Client: The target is a bacterial thioredoxin domain-containing protein, with this sequence: MAFPVLDQFRFHHVLAETPGTALVMFTSEGCGSCGHWKRVLTEYQARHPDLAIFEVDAGHDLALAREFHVFHLPALFLFHNGQFHASVQSEAHLERLRAAIAHALAQPAQEAP

The starting minibinder is: MLSPEKRALLRRFLERQRDYLRQGNMEAAFYDVFGEDSEEGREIERLFEEFPEEAWDIMEEVLRQ

Predicted complex (target, then binder):
């Protein structure tokens, strides 16, 4: 299943109006690991239906890629109650992702890019 | 501020990758930065990290050509 794609015109508005926790994945065409990540995220969301997941096409939306300083893919960012919370680093595994998200949410919000 | 030498290095790299960048294939465009662990790749990464505004300006200039 594909995740909703946000472009530079919808990104900030949609996220500001999304309650709870949202994860944003920046991808592009040719990203070898992004397919596996999408499968992991699909399964993750089935287990955690309260997590909103969005995708950004970093290869075509250079304004967003520039704003978040993204060129190494995939890049994962966590939003909480409409506000930027953290950049997330994790292996593409359900438990690793759960632990990374839990750890990030236990910390104060990072400075937005 | 980027030195003229490092600006030229970055422009040459991005011009080489222009077709991939225009296709939206960032993975292929930056494979030499992250996939090969080359000296050029490490320098490009440093330039984007240390001078992000200038590096992105150059990328946009390359894509406008």
């Amino acid at each position: 299943m594909a995740f909703p794609v946000l472009d530079q015109f919808r990104f900030h508005h949609v996220l500001a109006e999304t309650p709870g926790t949202a994860l944003v994945m920046f991808t592009s065409e040719g990203c070898g690991s992004c397919g596996h990540w999408k499968r992991v995220l699909t399964e993750y969301q089935a287990r955690h239906p309260d997590l909103a997941i969005f995708e950004v096409d970093a290869g075509h939306d250079l304004a967003l890629a520039r704003e978040f300083h993204v060129f190494h893919l995939p890049a994962l960012f966590l939003f909480h109650n409409g506000q930027f919370h953290a950049s997330v680093q994790s292996e593409a595994h359900l438990e690793r992702l759960r632990a990374a998200i839990a750890h990030a949410l236990a910390q104060p919000a990072q400075e937005a890019p | 501020m980027l030195s003229p030498e490092k600006r030229a290095l970055l422009r040459r790299f991005l011009e080489r990758q222009r077709d991939y960048l225009r296709q939206g294939n960032m993975e292929a465009a930056f494979y030499d930065v992250f996939g090969e662990d080359s000296e050029e790749g490490r320098e490009i990464e440093r330039l984007f990290e240390e001078f992000p505004e200038e590096a992105w300006d150059i990328m946009e200039e390359v894509l406008r050509q």

Consultant: All structures and binding effects here are computed predictions, not experimental findings.

Client: What happens when the binder takes E27A and W56Y?

Consultant: The pair is predicted to strengthen binding greatly, and this mutant becomes the baseline. In the binder's second helix, A27 keeps the glutamate's contacts with target G30 and C31 and adds a backbone hydrogen bond to target S28. In its fourth helix, Y56 lies against target A65 and R66 as tryptophan did, but also hydrogen-bonds to the backbone of target A65 and V70. Smaller side chains may allow a closer fit, though either mutation could be responsible.

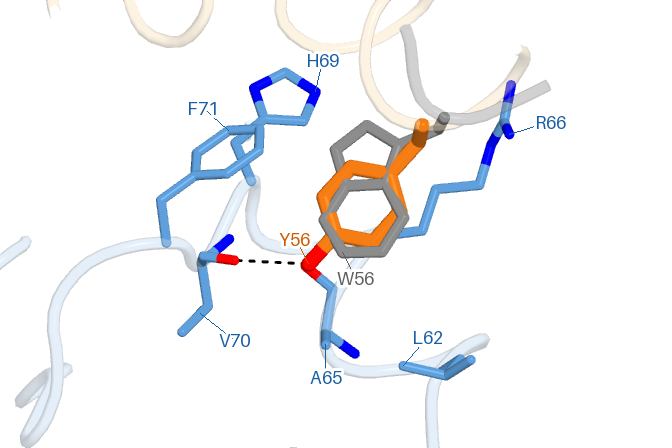
W56Y near target A65, R66 and V70, with the old side chain gray, the new one orange and target residues blue. Dashes in these pictures mark polar contacts in a single prediction; only those that persist from model to model count as bonds in the text.

Client: What about M26D, A27F and E45R?

Consultant: Predicted binding weakens sharply, and no reliable pose emerges. In the baseline, binder M26 rests against target A58 and L73, a nonpolar patch that probably suits aspartate poorly. Phenylalanine may crowd target G30 and C31, while arginine reverses the charge of a third-helix residue that hydrogen-bonds to target H72.

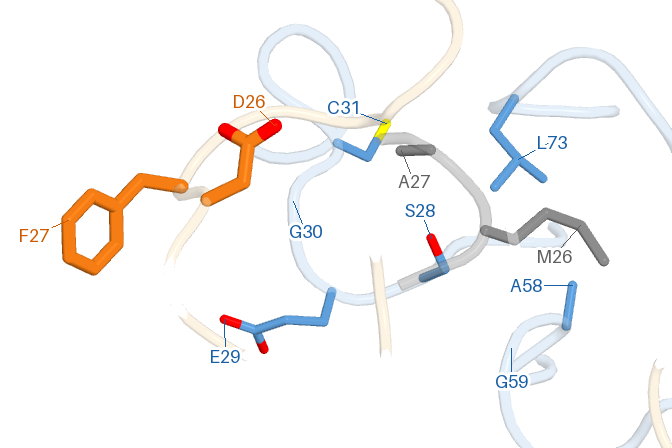
A27F and M26D laid onto the baseline pose, near target S28, G30, C31, A58 and L73.

Client: And E53M with Y56F?

Consultant: These are predicted to weaken binding severely, leaving the binder's placement uncertain. Binder E53, in the fourth helix, forms a salt bridge with target R66 and a hydrogen bond with target H69. Methionine lacks the charge for that, and phenylalanine lacks tyrosine's hydroxyl. The two losses cannot be separated here.

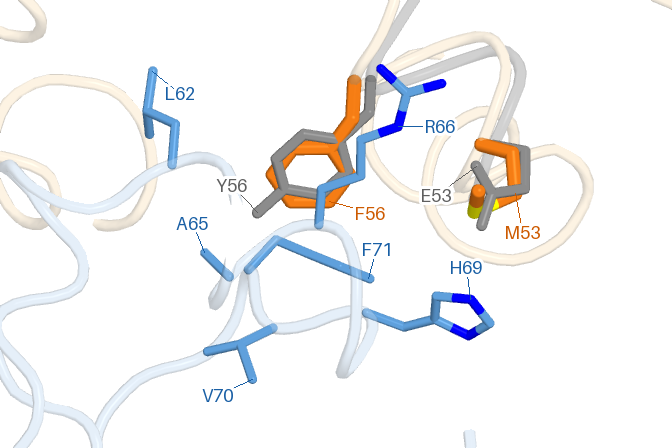
Y56F and E53M near target A65, R66, H69 and V70.

Client: How does N25D with E53T fare?

Consultant: Much weaker binding is predicted. Binder T53 only grazes target R66 and H69, probably because it is short and uncharged. In the binder's loop, D25 stays marginal like the asparagine, but puts negative charge near target E29. Binder Q23 gains a backbone hydrogen bond to target H60, while those from binder M26 to target S28 and binder Y56 to target A65 disappear.

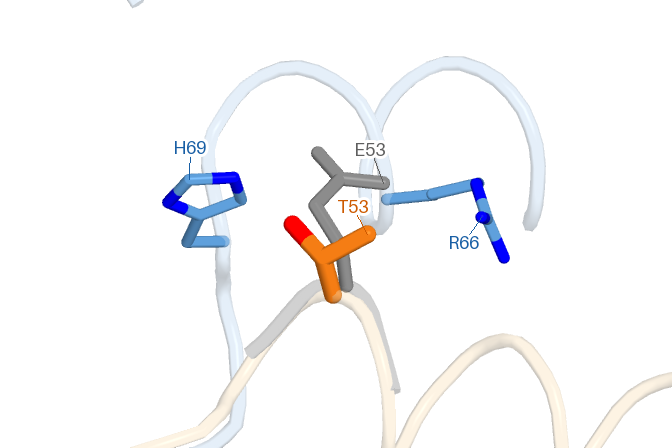
E53T beside target R66 and H69.

Client: Suppose we combine L21F, F34L and E53L.

Consultant: That is predicted to weaken binding greatly, with no dependable pose. Binder L21, in the first helix, hardly reaches target G59, whereas F34, in the second, sits against target F71 and H72. Losing the E53 salt bridge is again a plausible cause, although the other mutations may contribute.

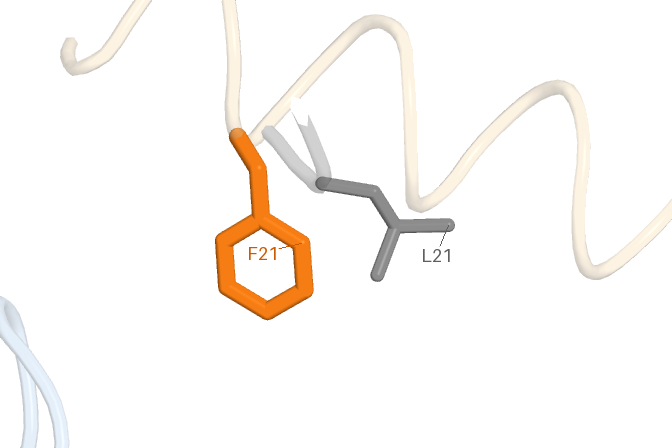
L21F laid onto the baseline pose, with no target residue close enough to draw.

Client: What does F34L do alongside Q23R?

Consultant: Predicted binding is essentially unchanged, so the baseline stays. Binder L34 keeps the contact with target H72 but loses target F71. At the end of the first helix, R23 brushes target E29 as well as the H60 that glutamine skimmed. Leucine seems tolerable at 34, which shifts suspicion in the previous mutant toward its other mutations.

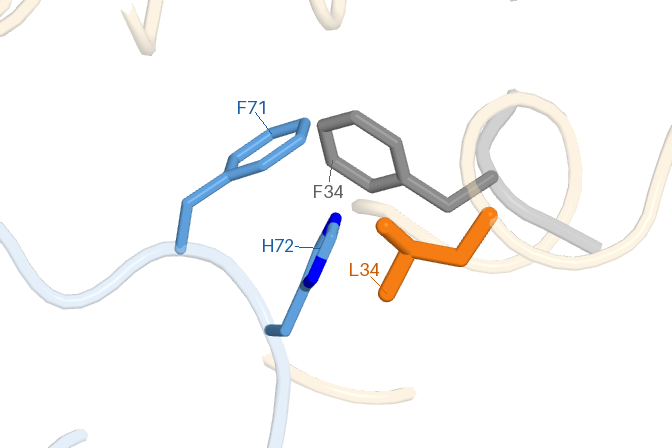
F34L near target F71 and H72.

Client: What about F34P and Y56W?

Consultant: A large loss of binding is predicted, and the pose becomes unreliable. Proline removes the ring touching target F71 and H72 and may disrupt the binder's second helix. Tryptophan gives up the tyrosine hydroxyl, but the starting design accommodates it, so proline is the likelier reason the pose is lost.

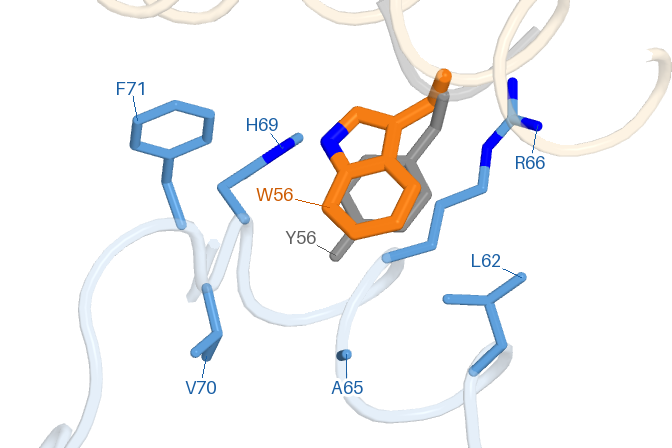
Y56W near target A65, R66, V70 and F71.

Client: And F30W, P52K and E53L together?

Consultant: They are predicted to weaken binding drastically, without a trustworthy pose. Binder F30, in the second helix, touches target F71, where tryptophan may be too bulky. Binder P52, at the start of the fourth helix, rests on target H69. Lysine there, combined with the loss of E53, also makes this stretch more positive near target R66, which could repel it.

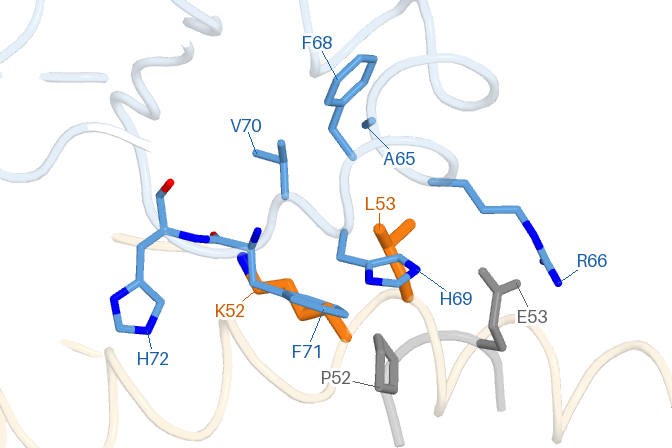
E53L and P52K laid onto the baseline pose, near target R66, H69 and F71.

Client: What comes of F30Y, F34I and F48M?

Consultant: Binding is predicted to weaken greatly, and the binder shifts position. All three original phenylalanines touch target F71, but of their replacements only M48, in the third helix, does. Binder Y30 meets target H72 instead, and I34 has no stable contact. Binder M26 loses target S28, A58 and L73, and new contacts with target G30 and L62 apparently fail to compensate. The cluster around target F71 may help hold the binder in place.

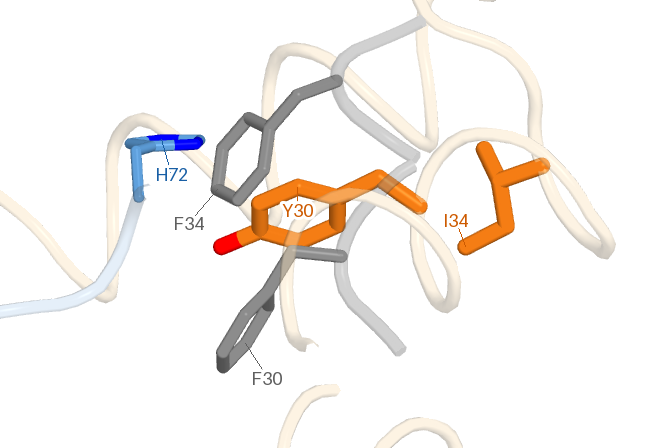
F30Y and F34I near target H72, with the old binder laid onto the new pose.

Client: How about M26F, P52K and E60L?

Consultant: The prediction is far weaker binding, with no credible pose. A rigid ring may not fit where the flexible binder M26 meets target A58 and L73. P52K replaces the proline resting on target H69, and E60L removes another fourth-helix salt bridge to target R66. Any of these could matter.

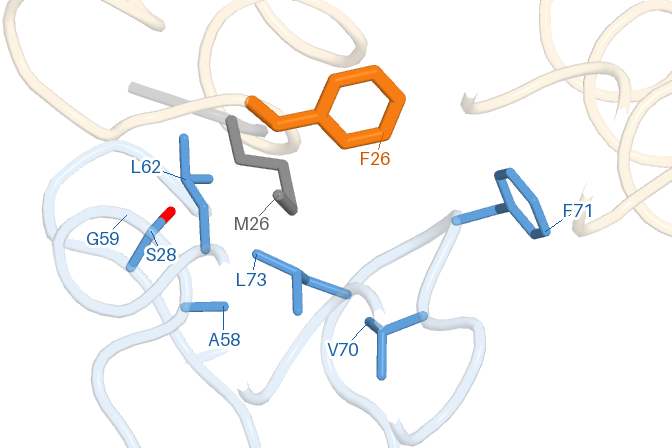
M26F near target S28, A58 and L73.

Client: What do F34L, E45Y and F48L do?

Consultant: They are predicted to strengthen binding, and all three enter the baseline. Binder Y45 trades the glutamate's hydrogen bond to target H72 for packing alone, L48 keeps the contact with target F71, and L34 touches only target H72. Binder M26 also gains target V70. Since F34L brings no gain alongside Q23R, the third-helix mutations may be improving the nonpolar fit, but neither is isolated.

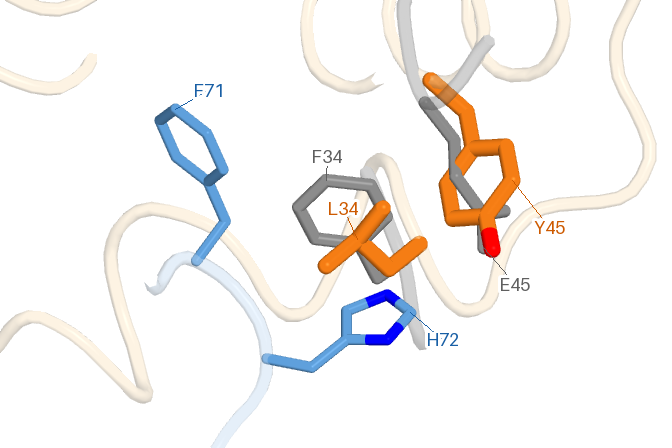
F34L and E45Y near target F71 and H72.

Client: And M26E with F30H?

Consultant: Predicted binding weakens steeply, and no convincing pose remains. Glutamate brings charge to where binder M26 touches target A58, V70 and L73, and histidine offers target F71 a more polar ring than binder F30 does. Both probably suit these greasy surfaces poorly.

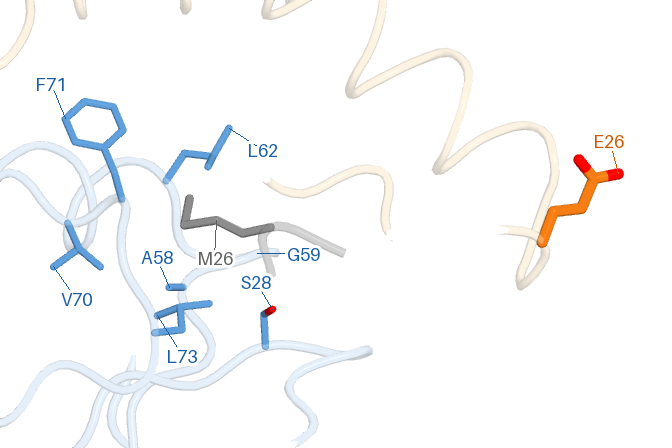
M26E laid onto the baseline pose, near target A58, V70 and L73.

Client: What about L34F and G35I?

Consultant: This mutant is predicted to strengthen binding and becomes the baseline. The restored binder F34 reaches target F71 as well as H72, and binder M26 and M59 now touch target F71 too. Neither glycine nor isoleucine at 35 makes a lasting target contact. Isoleucine might steady the second helix, but its share of the gain is unknown.

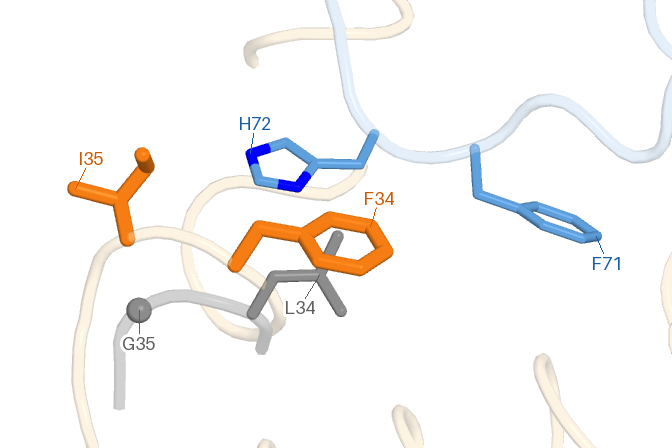
L34F and G35I near target F71 and H72.

Client: How does G24A with Y56F compare?

Consultant: It leaves predicted binding about level, and neither mutation is kept. In the binder's loop, A24 settles against target G59 and H60, which glycine only skims. Binder F56 retains target A65, R66 and F71 but loses both hydrogen bonds, and binder M26 loses target V70. Either the hydroxyl matters little or the alanine offsets its loss. This also points toward E53M as the greater problem in the earlier pairing with Y56F.

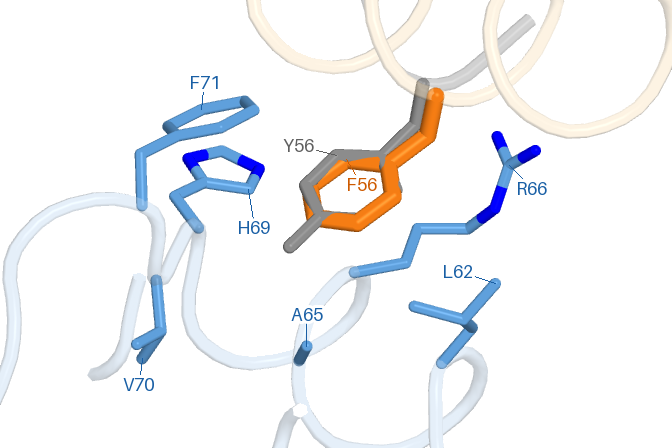
Y56F near target A65, R66, V70 and F71.

Client: What happens with L21V, N25P and L63Y?

Consultant: A major weakening of binding is predicted, with no settled pose. The original residues are all peripheral: binder L21 is near target G59, N25 near target S28, E29 and G30, and L63 near target L62. Their contacts do not explain the result, though proline could distort the loop leading into binder M26.

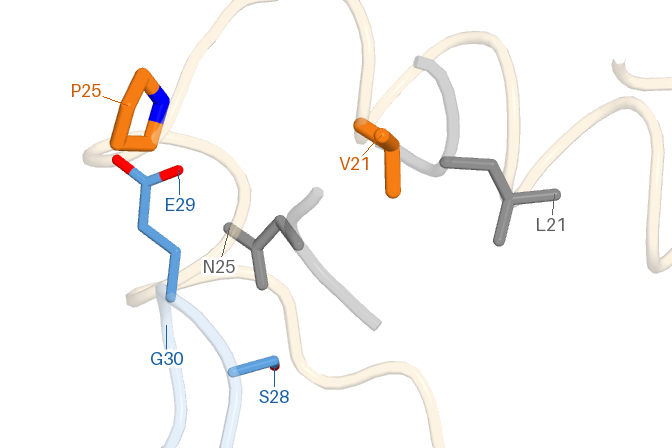
N25P and L21V laid onto the baseline pose, near target S28, E29 and G30.

Client: And M26Y with M59F?

Consultant: These are predicted to weaken binding heavily, again without a reliable pose. Binder M26 fits among target A58, V70, F71 and L73, while M59, in the fourth helix, touches target F71. Two rigid rings may overcrowd space that methionines can adapt to.

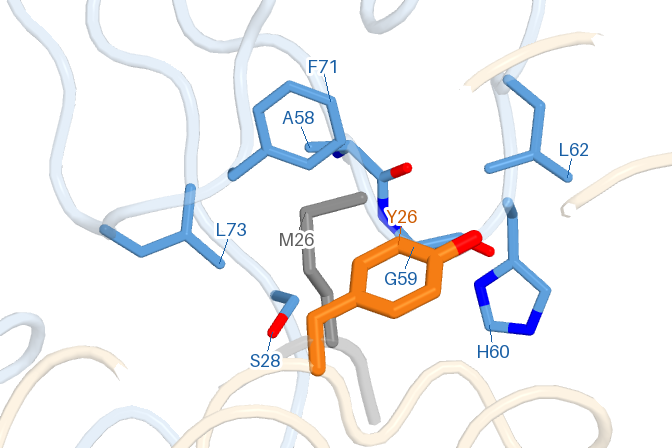
M26Y laid onto the baseline pose, near target S28, A58, F71 and L73.

Client: Which design comes out best overall?

Consultant: The baseline carrying E27A, G35I, E45Y, F48L and W56Y has a confidently modelled interface and is predicted to bind far more strongly than the start. Its sequence is: MLSPEKRALLRRFLERQRDYLRQGNMAAAFYDVFIEDSEEGREIYRLLEEFPEEAYDIMEEVLRQ

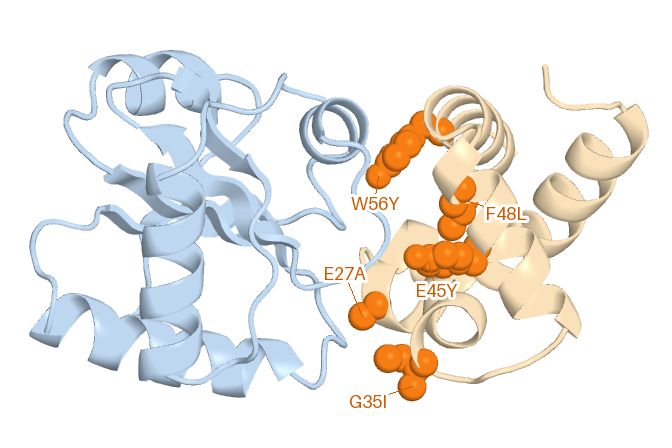
The final complex, with the target pale blue, the binder pale orange and side chains that differ from the start as orange spheres.

Client: So what does this target want from a binder?

Consultant: The predictions favor a nonpolar cradle around target F71, formed by binder M26, F30, F34, L48, P52, A55, Y56 and M59. They favor flexible methionine at binder 26, reaching target A58, V70 and L73, and small alanine at 27, beside target G30 and C31, with both making backbone hydrogen bonds to target S28. Phenylalanine is preferred at binder 30, while 34 also tolerates leucine. Tyrosine suits binder 56, although phenylalanine appears workable. Target R66 calls for acidic partners, supplied by binder E53, D57 and E60, with E53 also bonding to target H69.

The predictions argue against charged or aromatic residues at binder 26, larger or more polar rings at 30, uncharged replacements at 53, and proline at 25 or 34. Each of these appears only alongside other mutations, so the recurring patterns at 26, 30 and 53 are the firmest guidance.